Biochemist: The target is a DUF2934 domain-containing protein from Chromatiaceae: MNVDPNDSPTPEQRHEMIEIAAYYLAECRGFSSEEAESDWFAAERVIDALIAERRLDRSMERERRSVAIRNALVIQES

The starting antibody Fv, numbered sequentially along its heavy (H:) and light (L:) chains, is: VH: QVQLVQSGAEVKKPGASVKVSCKASGYNTDGYAISWVRQAPGQGIEWMGWILTYSGKTNYAQKVQGRVTMTTDRSTSTAYMDLRSLRSDDTAVYYCARAFYYSSGDGYLITGFDVWGQGTTVTVSS VL: DVVMTQSPLSLPVTLGQPASISCRSSQSFLDSRAKAYFNWFQQRPGQSPRRLIYKVSDRASGVPDRFSGSGSGTDFTLKISRVEAEDVGFYYCMQMLQIPFTFGGGTKVEIK

Backbone model:
């Protein structure tokens, strides 16, 4: 079943989710500023994939978003 | 190439205000912050605050709280620092610097300062 | 506020000789992520600052390998193994551990 467009994260929510994903990627690299831009782009790709898979939506609580994002980053690296 | 280009020098009288611009180019600003610092003649460097480019969230140094406003215009990739009620000891070179930030759950972790603007001299004299 | 104390304030060095700059923080960098909050900047005469070292010991892009940083806790050191004429200027340590972000008072390196 197709994702209802009204269930998708808002642009502001998407940005916040990318900030969270970027944090976890940077943490793995020890917060190296030399890689911050590539971490941001990688975070964008993961978040947009999760939205497309309906694993992130407008109604999800912040804590659950953070867990889903962290888990997705671990799985994709394996 | 990543650049921060600032507005030109300003001469002001005490009590006036100044608005310094910092135009970013060569990168997508949405994932970054801009931090502002200043350097009085012959002195060290003093941090004034930061602004998150996408959300517009700010944090100001207590010493300038109440007199400073930082804003961004995402359509022009330009950050602004407005300092009001100027005093002679606000005479300084003002710099913007690019910073990275991350959401740590309770707030923001700021690091970087990897690219700096060329500086804007603000002179406050009667 | 976290006070960053640099020494020496003035460092005349013979060309080709080593230079060493100390920075002491009034607060310890104990967090495992604390290294991300400590940097060194170089400011050549008439120029804006540039980042020299980040994460205590990592050289920024384009910085020669004669520059090295080290330290932990409250004590940090920037070393220049062989000072060149282009190294003249001011050097600042900076903490971003807590607001307000603070810089050391600066060390002027000059060729004697």
């Amino acid at each position: 079943m197709n994702v209802d467009p009204n269930d998708s994260p808002t642009p502001e929510q998407r940005h916040e989710m990318i900030e969270i994903a970027a944090y976890y990627l940077a943490e793995c690299r020890g917060f190296s500023s030399e890689e911050a831009e590539s971490d941001w782009f990688a975070a964008e790709r993961v978040i947009d994939a999760l939205i497309a898979e309906r694993r992130l939506d407008r109604s999800m609580e912040r804590e659950r978003r953070s867990v889903a994002i962290r888990n997705a980053l671990v799985i994709q690296e394996s | 190439q990543v650049q921060l280009v600032q507005s030109g020098a300003e001469v002001k009288k005490p009590g006036a205000s100044v608005k310094v611009s910092c135009k970013a180019s060569g990168y997508n600003t949405d994932g970054y912050a801009i931090s502002w610092v200043r350097q009085a003649p012959g002195q060290g460097i003093e941090w004034m605050g930061w602004i998150l480019t996408y959300s517009g969230k700010t944090n100001y140094a207590q010493k300038v709280q109440g007199r400073v406003t930082m804003t961004t215009d995402r359509s022009t990739s330009t950050a602004y620092m407005d300092l009001r009620s100027l005093r002679s000891d606000d005479t300084a070179v003002y710099y913007c610097a690019r910073a990275f930030y991350y959401s740590s759950g309770d707030g923001y972790l700021i690091t970087g300062f990897d690219v700096w603007g060329q500086g804007t001299t603000v002179t406050v004299s009667s | 506020d976290v006070v960053m104390t640099q020494s020496p304030l003035s460092l005349p060095v013979t060309l080709g000789q080593p230079a060493s700059i100390s920075c002491r923080s009034s607060q310890s960098f104990l967090d495992s992520r604390a290294k991300a909050y400590f940097n060194w900047f170089q400011q050549r005469p008439g120029q804006s600052p540039r980042r020299l070292i980040y994460k205590v010991s990592d050289r920024a892009s384009g910085v020669p390998d004669r520059f090295s940083g080290s330290g932990s806790g409250t004590d940090f050191t920037l070393k220049i193994s062989r000072v060149e004429a282009e190294d003249v200027g001011f050097y600042y340590c900076m903490q971003m551990l807590q607001i307000p972000f603070t810089f050391g008072g600066g060390t002027k390196v000059e060729i004697k």

Structural biologist: Every structure and outcome here is a computed prediction, not a measurement.

Biochemist: If the L:R59→F variant were built, would it bind better than the starting design?

Structural biologist: Probably not; they're predicted to be about even. Neither arginine nor phenylalanine keeps a contact with the target from this CDR-L2 position. The starting sequence remains our working design.

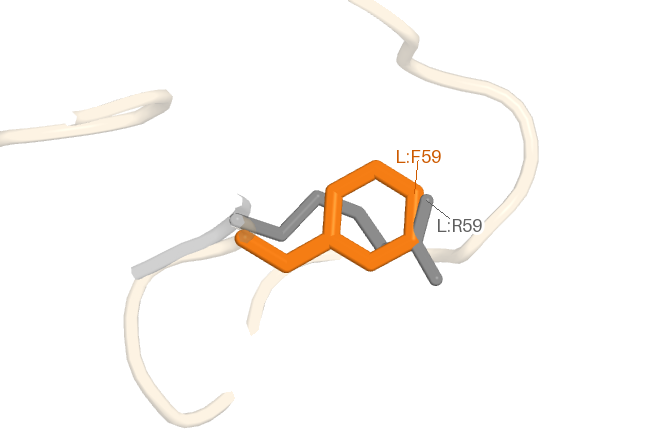
L:R59→F, with the old side chain gray and the new one orange; target residues, blue in close-ups, are too distant to appear here. Here and below, any dashes link polar atoms that lie close in one sampled model; the text counts only contacts that most of the models share.

Biochemist: What's the verdict on H:Y54→R?

Structural biologist: Unfavourable, with weaker predicted binding, so it's dropped. This CDR-H2 tyrosine hydrogen-bonds to the backbone of target P11 and rests against target H15. The arginine design can't be placed reliably, so I can only infer that a flexible cation replaces that ring poorly.

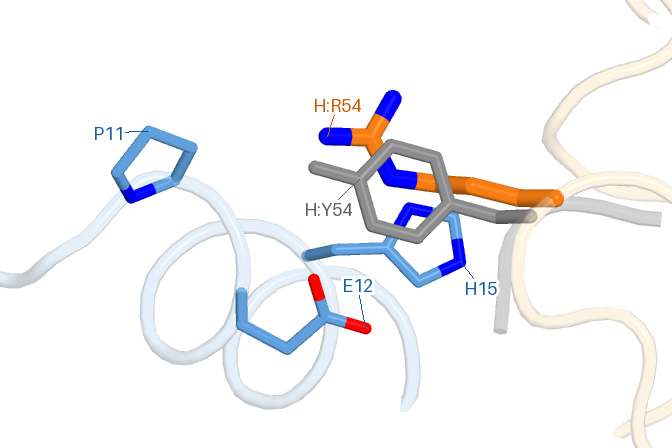
H:Y54→R beside target P11, E12 and H15.

Biochemist: What happens to affinity with H:Y54→E + H:Y101→G + H:G112→N?

Structural biologist: Predicted affinity falls, and none is kept. Besides the H:Y54 ring, this removes CDR-H3's H:Y101, which hydrogen-bonds to target H15 and E19. H:G112 only grazes target S33. Losing the tyrosines plausibly hurts, but the new binding mode is uncertain and the effects can't be separated.

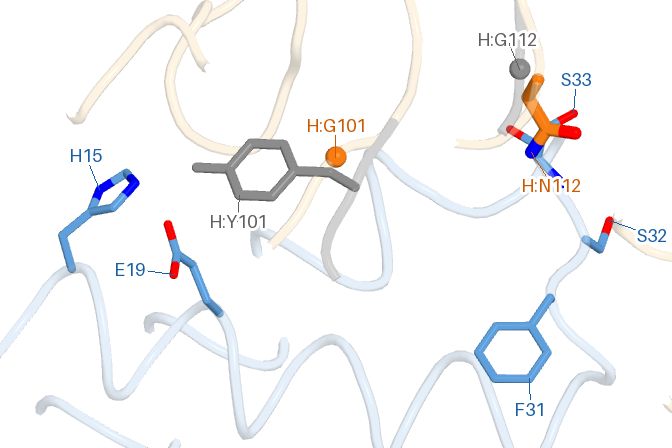
H:Y101→G + H:G112→N overlaid on the earlier pose, with target H15, E19 and S33.

Biochemist: Does H:Y27→H + H:Y54→Q + L:Y54→V improve recognition?

Structural biologist: No, modelled recognition worsens, so the tyrosines stay. H:Y27 in CDR-H1 brushes target E37, H:Y54 lies against target H15, and framework L:Y54 against target E34. Smaller replacements may give up that packing, though there's no trustworthy pose to confirm it.

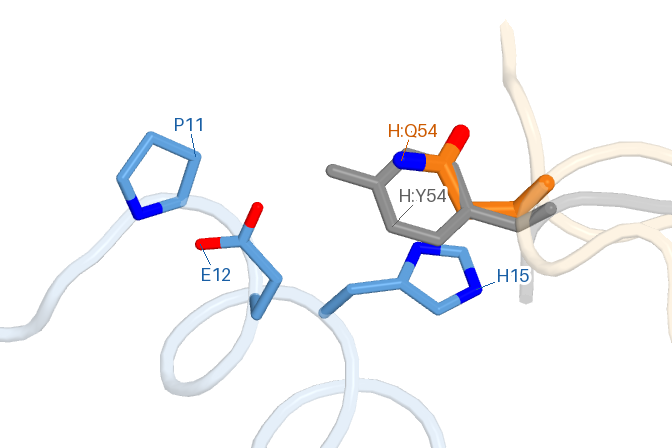
H:Y54→Q near target P11, E12 and H15.

Biochemist: Would an H:G31→Y variant beat the working design?

Structural biologist: Most likely, yes; predicted binding improves, and it's carried forward. The CDR-H1 glycine hardly reaches target H15 and W40. Tyrosine packs against both and hydrogen-bonds to target E44. A ring with a polar tip seems to suit this aromatic, acid-edged patch, even though H:L109 loses contact with target Y23.

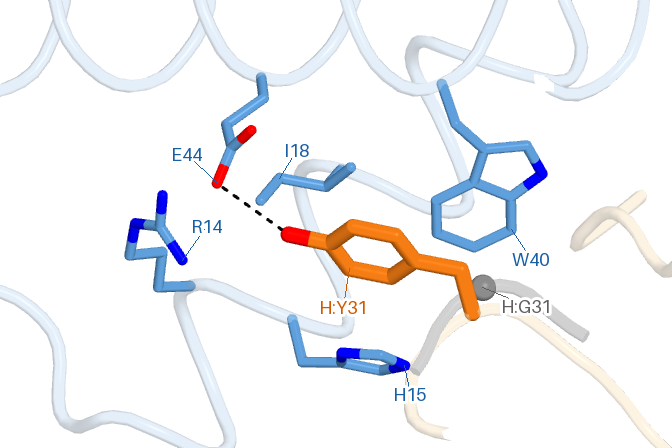
H:G31→Y among target H15, W40 and E44.

Biochemist: What's the verdict on L:R33→K?

Structural biologist: Neutral; predicted binding is essentially unchanged, so arginine stays. Both side chains lean on target F31 from CDR-L1. Lysine swaps a hydrogen bond to target Y23 for a salt bridge to target E27, apparently an even trade.

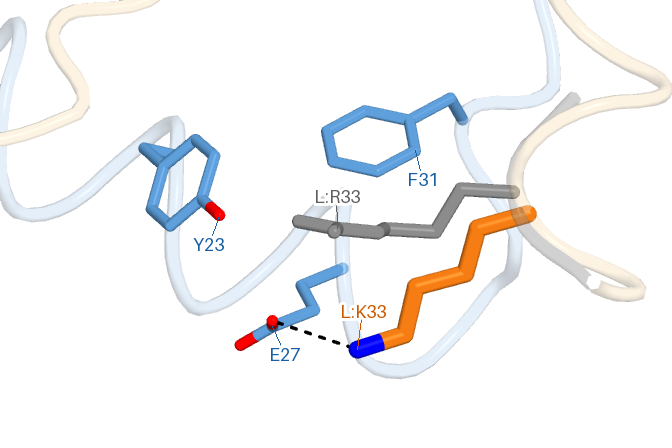
L:R33→K beside target Y23, E27 and F31.

Biochemist: How does affinity respond to H:Y31→S + H:Y54→S + L:A60→Y?

Structural biologist: It's predicted to fall, and the design is set aside. Serines are probably too short to replace the rings that meet target H15 and W40. L:A60 in CDR-L2 only skims target E34, and without a dependable pose, I can't say what tyrosine does there.

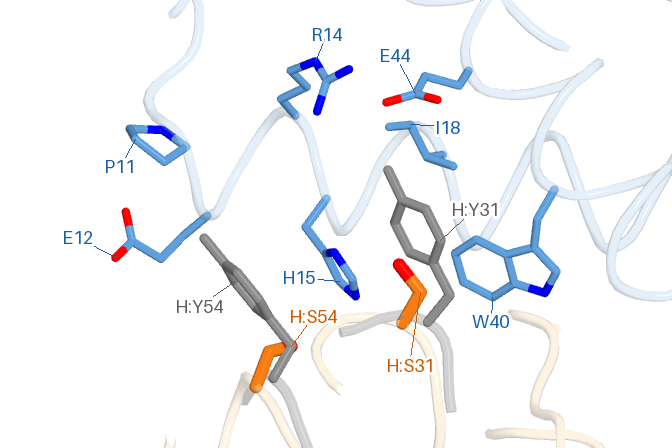
H:Y31→S + H:Y54→S overlaid on the earlier pose, with target P11, H15, W40 and E44.

Biochemist: Does L:R33→E confer better recognition?

Structural biologist: No; computed recognition is about the same, and it isn't adopted. Glutamate keeps the packing on target F31 but loses the hydrogen bond to target Y23 and sits near the like-charged target E27. Meanwhile, H:L109 regains target Y23. With lysine also neutral, charge seems to matter little here.

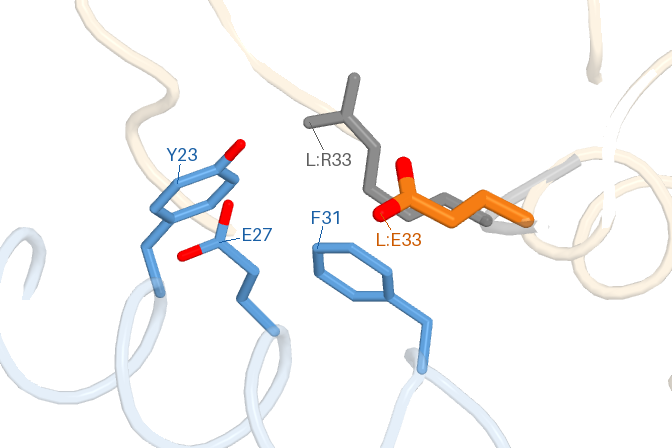
L:R33→E beside target Y23, E27 and F31.

Biochemist: If built, would H:Y31→R + H:L109→W outdo the working design?

Structural biologist: Probably not; they're modelled as even, so neither substitution is kept. Arginine still lies against target W40 and forms a salt bridge with target E44, but gives up target H15. In CDR-H3, tryptophan meets target Y23 where leucine meets target F31. H:Y32 also gains a hydrogen bond to target E37. Gains and losses may cancel.

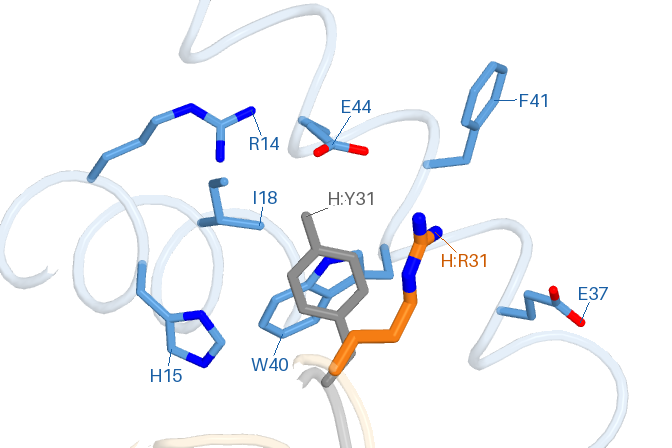
H:Y31→R among target H15, W40 and E44.

Biochemist: And the verdict on H:T111→I?

Structural biologist: Favourable: predicted binding improves, making this the working design. Threonine has no lasting target contact from this CDR-H3 position, whereas isoleucine reaches target F31, plausibly a good hydrophobic match. H:S103 also gains a backbone-to-backbone hydrogen bond with target E19, while L:R51 loses its salt bridge to target E34.

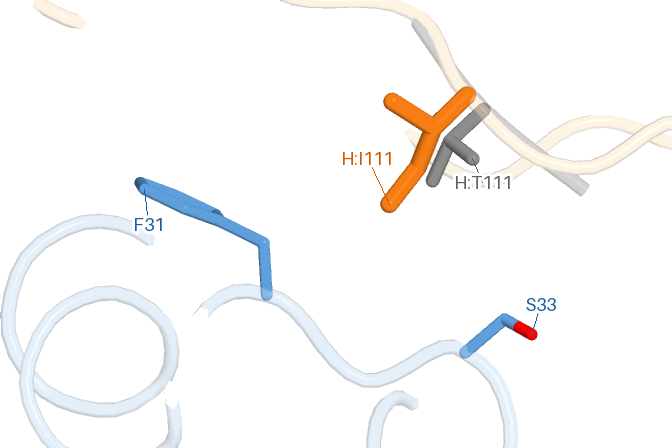
H:T111→I beside target F31 and S33.

Biochemist: What happens to affinity when H:S104→A + H:G105→R is introduced?

Structural biologist: Predicted affinity rises, and both CDR-H3 substitutions are kept. Alanine preserves serine's packing on target Y23 and takes over from the glycine in making a backbone hydrogen bond to target R62. Arginine forms a salt bridge with target E63, and H:S103 also bonds to target R62. The charge pairing may help, but neither substitution is tested alone.

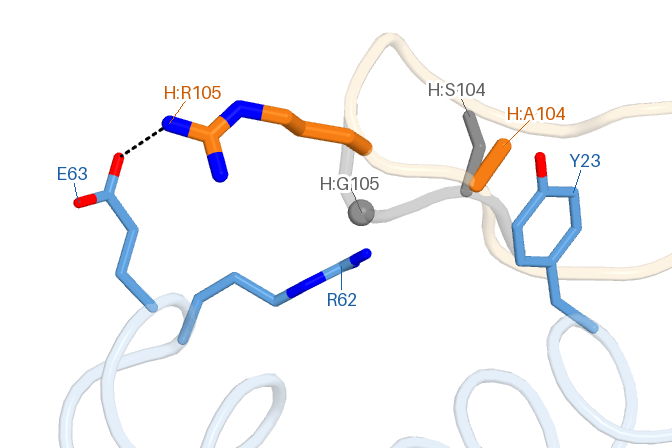
H:S104→A + H:G105→R with target Y23, R62 and E63.

Biochemist: Does H:Y32→F + H:F100→A + L:R33→N improve recognition?

Structural biologist: Yes, modelled recognition improves, and all three go forward. H:Y32 only grazes target E37, but phenylalanine settles against target A36 and E37. Alanine largely gives up H:F100's packing on target S33 and A36, perhaps making room. Asparagine keeps arginine's contact with target F31, though L:A36 loses its own. H:N28 and H:Y31 also pick up target E37, and L:K55 bonds to the backbone of target R29. The credit belongs to the combination.

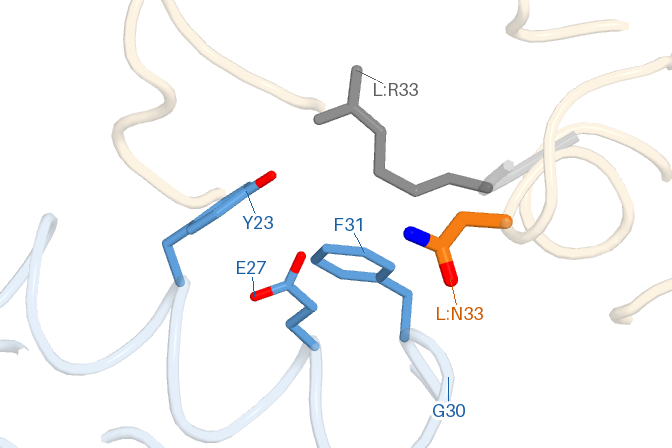
L:R33→N near target Y23, E27, G30 and F31.

Biochemist: Would a design with H:Y31→P + H:L109→I bind better?

Structural biologist: Probably not; it's predicted to fall far short and is dropped. H:Y31 now packs against target E37, W40, F41 and E44, hydrogen-bonding to E44 and, through its backbone, W40. Proline retains only the W40 packing. H:Y101 also loses target W40, and H:N28 loses target E37, despite gains such as H:Y102 bonding to target D39. Isoleucine keeps leucine's contacts with target Y23 and F31, so I suspect proline, though it isn't isolated.

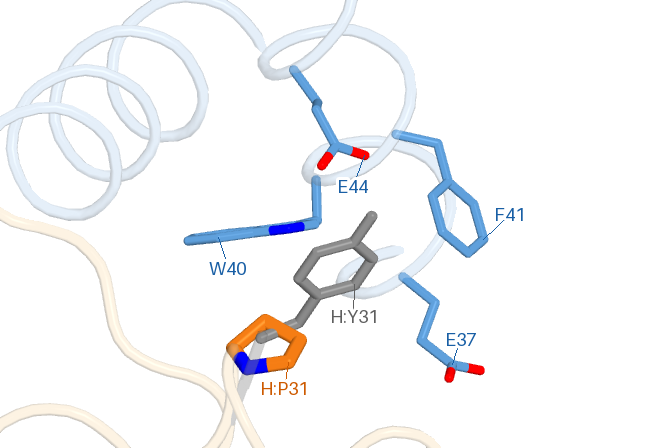
H:Y31→P with target E37, W40, F41 and E44.

Biochemist: What's the verdict on H:S103→N + L:K55→L + L:S61→K?

Structural biologist: Unfavourable; expected binding weakens, so the working design stands. Asparagine keeps serine's contacts and adds a hydrogen bond to target E19. In CDR-L2, leucine still touches target S32 but loses lysine's hydrogen bonds to it and to the backbone of target R29 and G30. L:K61 loses serine's backbone bond to target E34. Those polar losses may outweigh the gain.

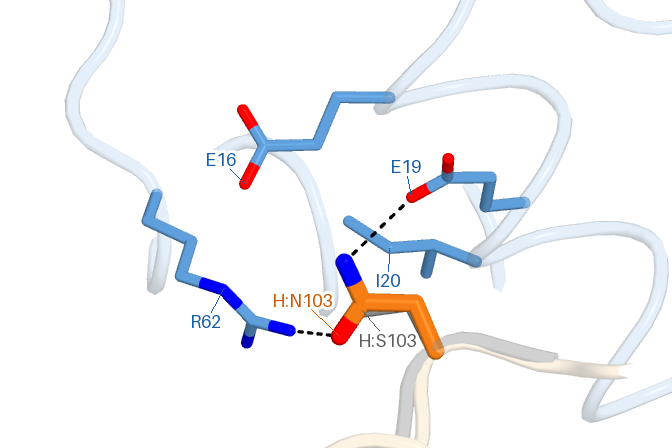
H:S103→N among target E16, E19, I20 and R62.

Biochemist: What does L:A36→M do to affinity?

Structural biologist: Predicted affinity holds steady, so alanine stays. From CDR-L1, methionine packs against target F31, which alanine merely brushes. However, L:K55 loses its bond to target R29 and its packing on target S32, possibly offsetting that.

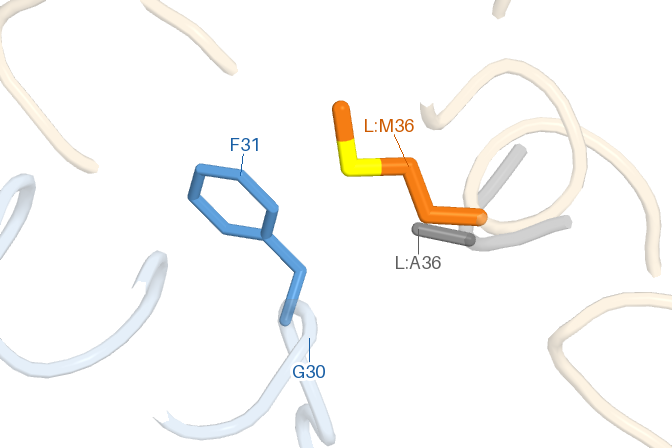
L:A36→M beside target G30 and F31.

Biochemist: Which design is best overall?

Structural biologist: The one carrying H:G31→Y + H:Y32→F + H:F100→A + H:S104→A + H:G105→R + H:T111→I + L:R33→N. It's predicted to bind far better than the start, with a confidently modelled interface.

Its sequence is: VH: QVQLVQSGAEVKKPGASVKVSCKASGYNTDYFAISWVRQAPGQGIEWMGWILTYSGKTNYAQKVQGRVTMTTDRSTSTAYMDLRSLRSDDTAVYYCARAAYYSARDGYLIIGFDVWGQGTTVTVSS VL: DVVMTQSPLSLPVTLGQPASISCRSSQSFLDSNAKAYFNWFQQRPGQSPRRLIYKVSDRASGVPDRFSGSGSGTDFTLKISRVEAEDVGFYYCMQMLQIPFTFGGGTKVEIK

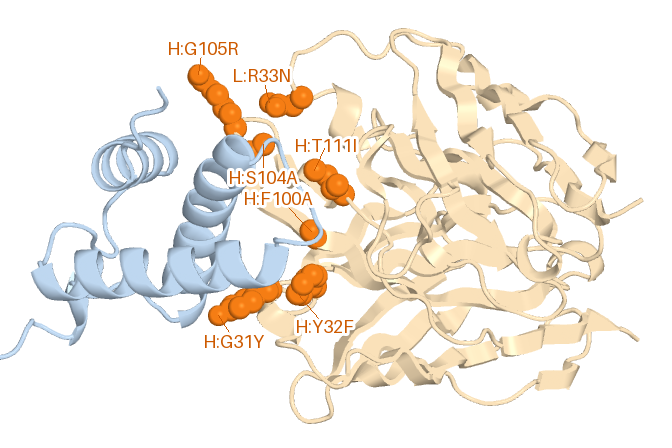
The final complex, with the target pale blue, the binder pale orange and side chains that differ from the start as orange spheres.

Biochemist: So what does this target want from a binder?

Structural biologist: The predictions favour aromatic rings against its helices. Tyrosines supply both packing and hydrogen bonds: H:Y31 at target W40 and E44, H:Y54 at target P11 and H15, and H:Y101 at target H15, E19 and W40. H:F32, with a small H:A100, covers target A36 and E37. Target Y23 and F31 suit the hydrophobic surface of H:Y102 and H:L109, with H:I111 adding to the cover on F31.

Around these, they favour polar partners: H:R105 for target E63, H:K57 for target E16, L:R51 for target E34 (that salt bridge returns in the final model), H:S103 for target E19 and R62, and L:K55 for the target's R29–S32 loop.

They disfavour designs that replace H:Y54 with a polar or charged residue, shrink H:Y31 or H:Y101, or strip CDR-L2's hydrogen bonds, though most of that evidence comes from combined substitutions. Changing the charge at L:33 alone, or adding bulk at L:36, brings no predicted gain.